Designing a minibinder against a Pseudomonadota head decoration protein

A phenylalanine in a loop near the C terminus is the most distinctive residue of this site on the target, a head decoration protein from Pseudomonadota. The site also offers a leucine and a proline on other loops, and a glutamate and an arginine on strands.

Target sequence: MAYRTFVEPVRAGAFLRSQGPGDISRDNAVLASGAGACPTGTVLGRVMATGKYVPLDPAAATGAEVASAILFRDVDATSSDVPCGVVARLAEVKADLLVWPAGISPEDKAAAIGQLAVNFIILR

Starting binder: HHDDDDDDDDFMRRIIREMRQVIRNAGSEQYPQISDAYRIIKPYFPDDNEEFRELRDEFDEWEREYS

The two are predicted to dock like this:
Amino acid sequence: MAYRTFVEPVRAGAFLRSQGPGDISRDNAVLASGAGACPTGTVLGRVMATGKYVPLDPAAATGAEVASAILFRDVDATSSDVPCGVVARLAEVKADLLVWPAGISPEDKAAAIGQLAVNFIILR
Amino acid sequence: HHDDDDDDDDFMRRIIREMRQVIRNAGSEQYPQISDAYRIIKPYFPDDNEEFRELRDEFDEWEREYS
């Protein structure tokens, strides 16, 4: 109780409506240093050069501009790389619980939704 | 099973339908994603599951075009 004396955070994976059996939908991954505090449901892109994830950045040219996974639990990667779980495939997710880059255009959001669908991450 | 209609009822069946739809309309750029998903779900279906067999036959034919 004492460590939660204010607003309780959104539960890990609250965005997740359905996933495949076992752990087929999730990967062990790394959220890159400098990503900041990312809540569960953050839409992620993967930096091709390092294989690490960052919050989706539609203006990037590193791979971070391609939506490829969703962060499973709150992670703070402000000062260091942090191991994390991601939903990378074969899932249905609650669109309203996903966390997008501030100010994302409708066009970029639609593109990212299509990119998630290519990995069979379906917004419902 | 959740008791709400089709939304939570049979996720794996919905994925089979989605894969079949994607295979029918796909270009080669989607091959890694489709192939990975198929390989991952395959062990969870008995050989006599009709929907899965239809997916398997379509995937095998489609894969021959790209492998």

Every structure here, like every gain, loss or tie, is a computational estimate rather than a measurement.

At the start, the binder's first helix lays F11 across target S18, Q19, G20, L90, A91 and E92, pairs R14 with target E92, and rests M19 and V22 on target F120. Its second helix adds I34 and A37 against target F120, I40 and I41 against target L90, and Y44 against target P21 and I24. Each candidate is made from the template, meaning the best design so far, and compared with it. All changes are in the binder.

1. M19F ranks worse than the template. The methionine in the first helix lies against target F120, and with phenylalanine there the binder has no reliably predicted placement. Pairing two aromatic rings can look attractive, but this spot may need a flexible chain that can bend around the target's ring.

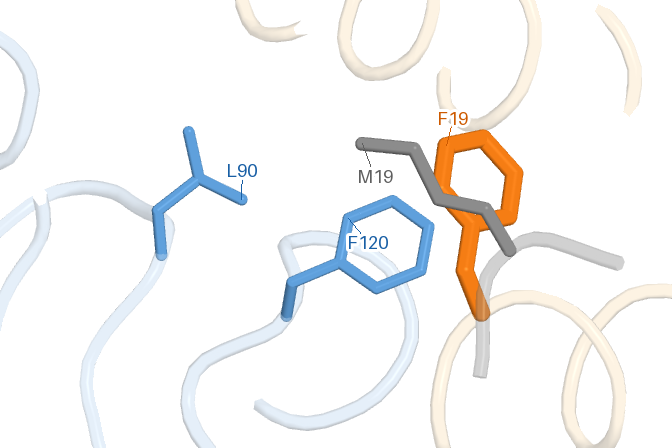
M19F beside target L90 and F120, with the old side chain in gray, the new one in orange and target residues in blue. Here and below, any dashes link polar atoms that lie close in one sampled model; the discussion ignores those that don't recur across predictions.

2. D7E+R14K is disfavored by the calculation. Binder D7 sits in a loop without a steady target contact, while R14 leans on target E92 and forms a salt bridge with it, close to the like charge of target R124. The model cannot dock this candidate with confidence. Lysine keeps the charge but lacks arginine's broad, flat tip, a plausible cause that cannot be separated from D7E.

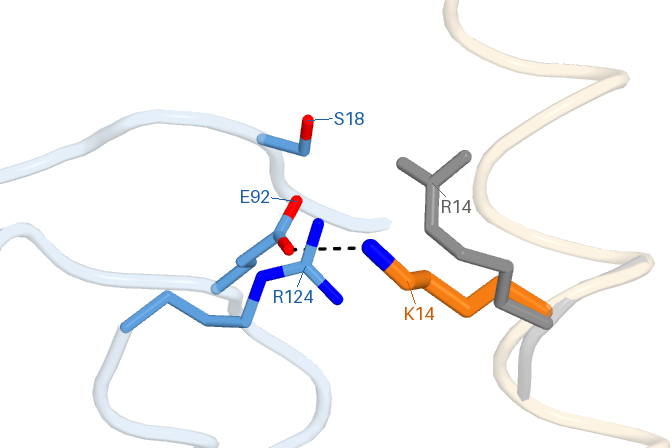
R14K with target S18, E92 and R124.

3. M12F+R17P is predicted to boost binding and becomes the template. Binder M12 touches target P21, whereas F12 reaches both P21 and L90, so wider nonpolar coverage may be the benefit. Position 17 has no steady target contact before or after, and proline usually strains a helix, so its role is unclear. Binder D8 also picks up target P21, and R14 no longer sits close to target R124.

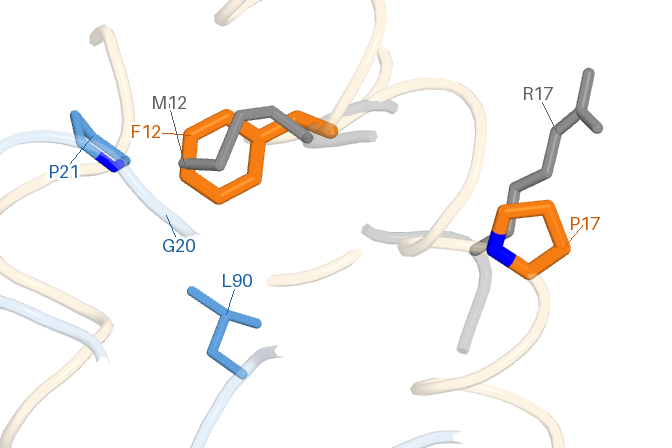
M12F+R17P with target G20, P21 and L90.

4. V22I leaves the ranking about level, and the template keeps valine. Both side chains meet target A117 and F120 from the first helix. Both are branched and nonpolar, and the extra carbon finds no new partner.

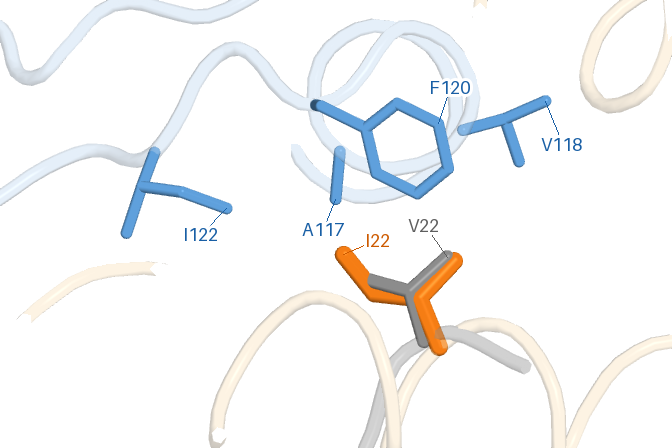
V22I with target A117, V118, F120 and I122.

5. F11R+I34V+A37R ranks far worse. In the template, F11 covers target S18 through G20 along with L90 and A91, I34 touches target V118, and A37 faces target F120. No dependable complex emerges afterward. Two long, charged side chains replace nonpolar ones at the interface, where shedding their water is probably costly.

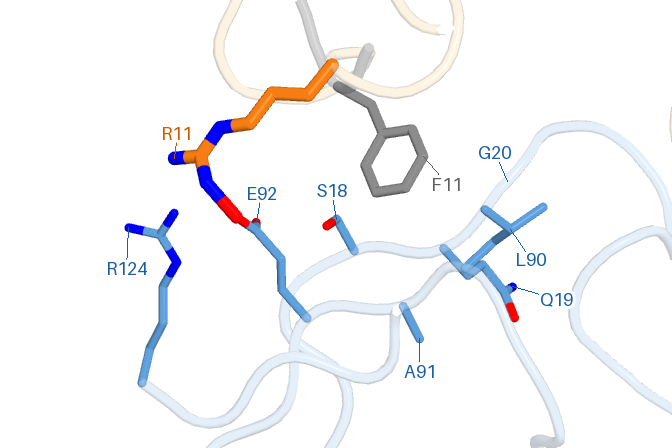
F11R with target S18, Q19, G20, L90, A91, E92 and R124.

6. The calculation favors Q30S, which is carried forward. Glutamine and serine both contact target V118 from the second helix. The gain belongs to this single change, although the contacts do not explain it. A shorter polar side chain may simply fit more easily beside the valine.

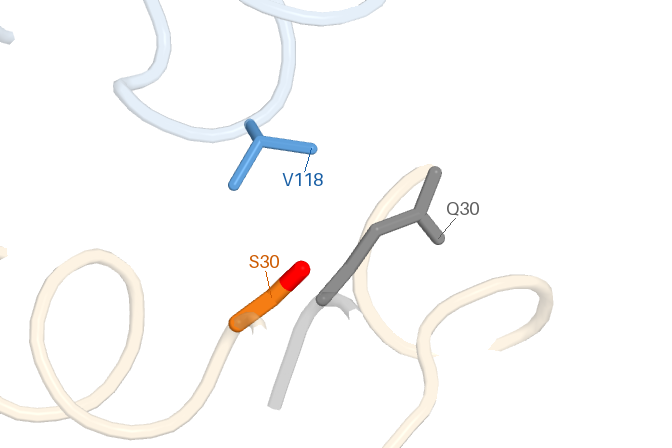
Q30S with target V118.

7. F12H+M19W+A37M is predicted to diminish binding sharply. Binder F12 rests on target P21, while M19 and A37 each touch target L90 and F120. The candidate's position on the target is uncertain, so its contacts cannot be read. Enlarging two residues that face the same patch may crowd it, and histidine offers the proline a more polar ring.

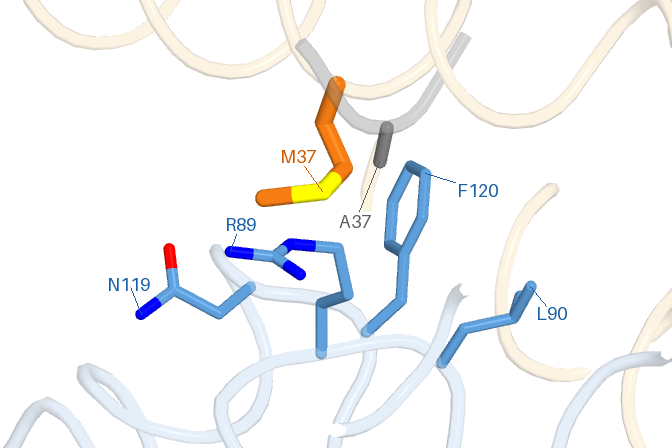
A37M with target R89, L90, N119 and F120.

8. D8A+F11Y is strongly disfavored. In the binder's loop, A8 gains a contact with target P21 that D8 lacks in this template. Y11 keeps most of the phenylalanine's partners and hydrogen bonds to the backbone of target L90, but it loses A91, and binder R14 stops packing against target E92. The hydroxyl may shift the ring out of a snug position, at a cost that a new hydrogen bond does not repay.

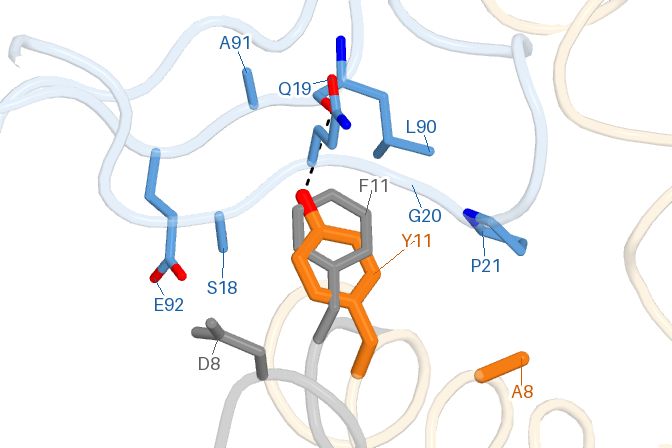
D8A+F11Y with target S18 through P21 and L90 through E92.

9. F11M+E18S+M19F ranks much worse. Binder M11 gives up target G20 and A91 while reaching E92, against which R14 no longer packs. Binder E18 lies on target I122 and forms a salt bridge with R124, whereas the short, neutral S18 only grazes I122. Binder F19 keeps target F120 but loses L90. With losses all along the first helix, no single change can take the blame.

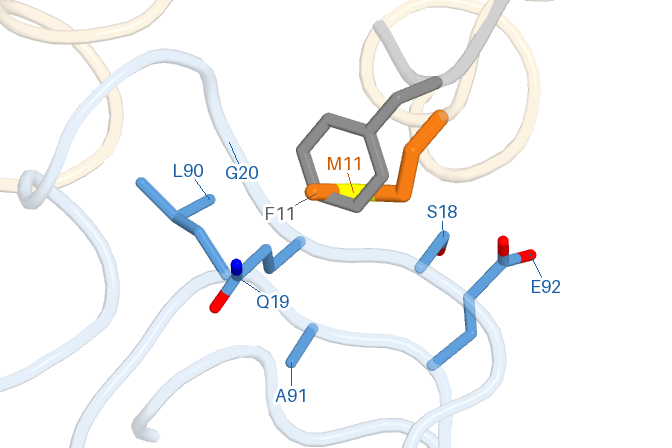
F11M with target S18, Q19, G20, L90, A91 and E92.

10. F11W+E18D is predicted to diminish binding. Binder W11 adds hydrogen bonds to target S18 and the Q19 backbone but loses A91, while binder D18 preserves the I122 contact and R124 salt bridge. Elsewhere, binder I41 gains target I24, but packing is lost between binder R14 and target E92, Q33 and target N119, and A37 and target L90. The bulkier ring is the likelier source of this rearrangement.

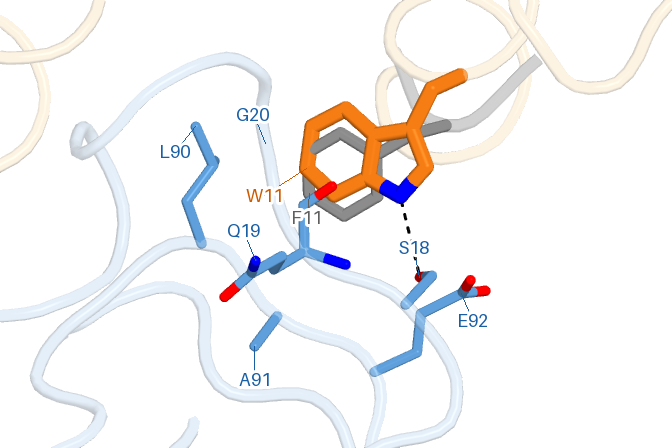
F11W with target S18, Q19, G20, L90, A91 and E92.

11. The calculation heavily disfavors F11E+I15Q+V22T. Of the phenylalanine's partners, E11 retains only target S18. Position 15 leaves target I122 for L90 and a hydrogen bond to the Q19 backbone, and T22 keeps target F120 but loses A117 and V118. The binder shifts, making some new nonpolar contacts while R14 loses its salt bridge to target E92. Making this helix face so polar probably undermines the packing that positions it.

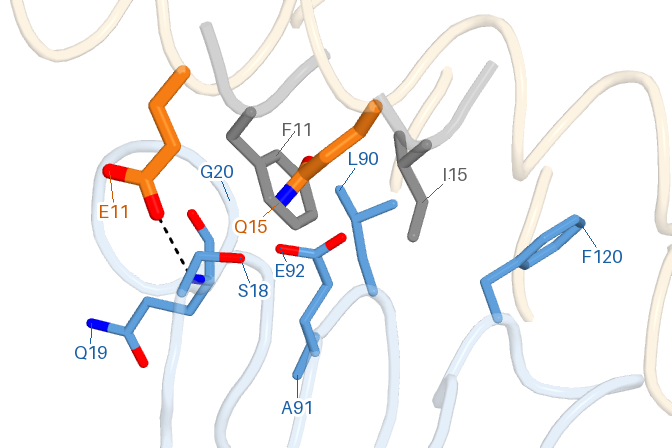
F11E+I15Q with target S18 through G20, L90 through E92, and F120.

12. With D8E+Y44H, the design ranks worse. The longer E8 reaches target P21, and H44 in the second helix touches that proline just as the tyrosine does. The contacts give no clear reason for the drop. Proline tends to stack well on aromatic rings, and histidine's smaller, more polar one may be a poorer partner.

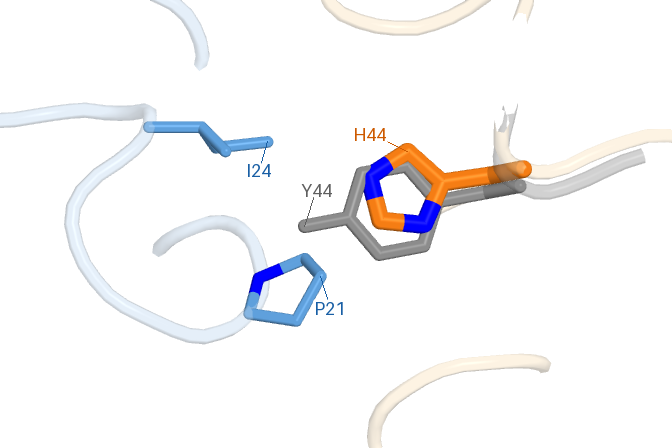
Y44H with target P21 and I24.

13. A large loss of binding is predicted for F11Y+A37Y. The template has F11 on the patch around target G20 and A91, and A37 against target L90 and F120. The candidate yields no trustworthy bound arrangement. Tyrosine adds a hydroxyl at the first spot and considerable bulk at the second, and either could keep the helices from settling.

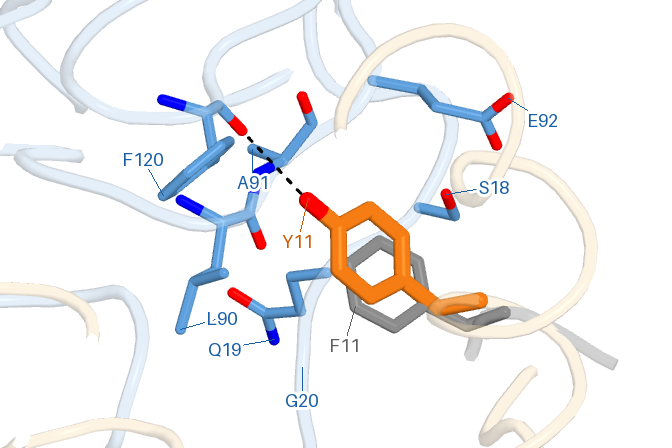
F11Y with target S18 through G20, L90 through E92, and F120.

14. E18D+A37S+I41M ranks far better, and all three changes enter the template. Binder D18 holds target I122 and the R124 salt bridge with a shorter chain. S37 keeps target F120 but releases L90, while M41 spans both L90 and F120, where isoleucine reaches only L90. Binder F59, in the third helix, now meets F120 too. Meanwhile binder I15 moves from target I122 to E92, and M19 leaves L90. Fuller enclosure of F120 is a reasonable explanation, though none of the changes is tested alone.

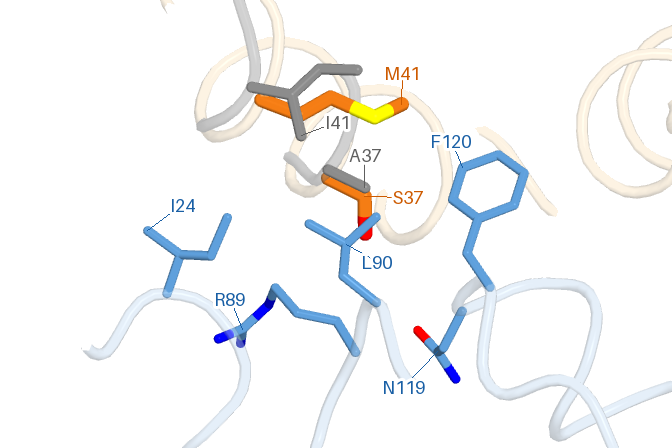
A37S+I41M with target I24, R89, L90, N119 and F120.

15. D36E+M41V is disfavored by a wide margin. Neither acid at position 36 has a lasting target contact. V41 still touches target L90 and F120 and adds R89, and binder S37 gains hydrogen bonds to target N119 and the V118 backbone. However, binder I34 loses target F120, Q33 loses target N119, and I15 returns from target E92 to I122. A short, branched valine may make the second helix sit differently, spoiling the packing farther along it.

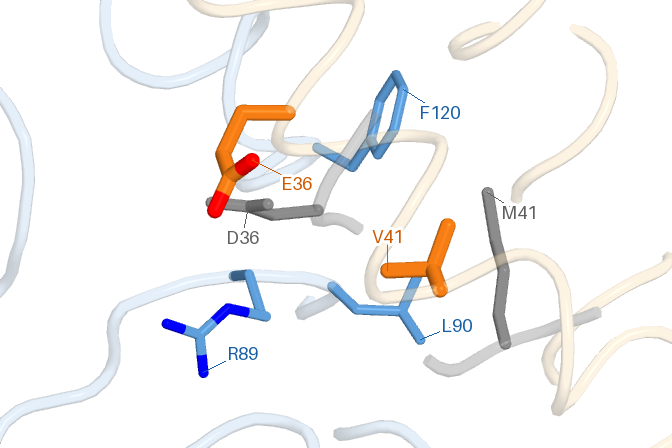
D36E+M41V with target R89, L90 and F120.

16. M19W+V22A ranks far worse. Tryptophan touches target F120 as methionine does, but A22 trades F120 for V118 while keeping A117. Binder I34 and F59 also lose F120, although F12 gains target L90. The large ring may push its neighbors off the target's phenylalanine, and shrinking position 22 does not rescue the design.

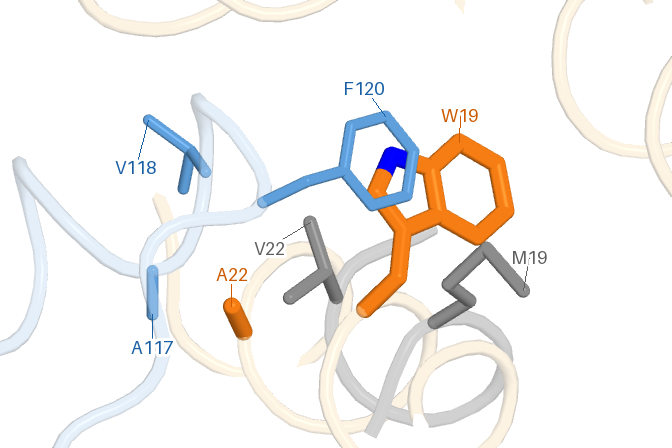
M19W+V22A with target A117, V118 and F120.

The best design overall is candidate 14, which carries M12F+R17P+E18D+Q30S+A37S+I41M. It ranks far better than the start, and its interface is predicted with confidence.

Final binder: HHDDDDDDDDFFRRIIPDMRQVIRNAGSESYPQISDSYRIMKPYFPDDNEEFRELRDEFDEWEREYS

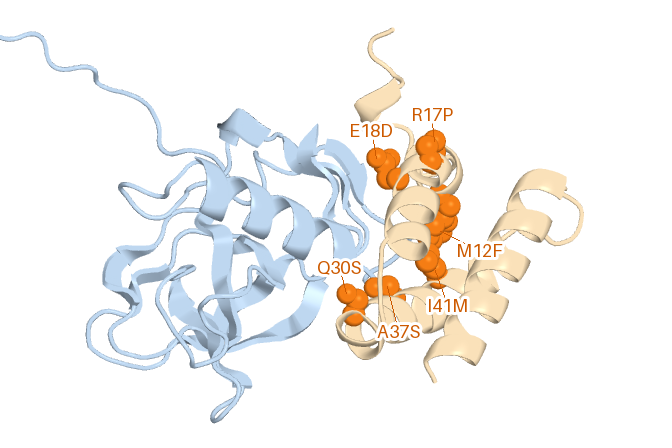
The whole final complex, with the target in pale blue, the binder in pale orange and side chains that differ from the start as orange spheres.

The predictions favor a binder that surrounds target F120 with M19, V22, I34, S37, M41 and F59. That means flexible methionines at 19 and 41, valine or isoleucine at 22, and a small residue at 37. They also favor phenylalanine at binder 11, across target S18 through G20, L90 and A91. Every candidate that replaces it ranks worse, though always with other changes present. Around this core, the favored design has aromatic F12 and Y44 on target P21, a small serine at 30 beside target V118, arginine at 14 for target E92, and an acid at 18 for target R124.

The same predictions argue against aromatic rings at binder 19 and, on the weaker evidence of combined changes, against bulk at 37, valine at 41 and polar replacements along the nonpolar face of the first helix. They favor preserving the nonpolar fit over adding hydrogen bonds at its expense.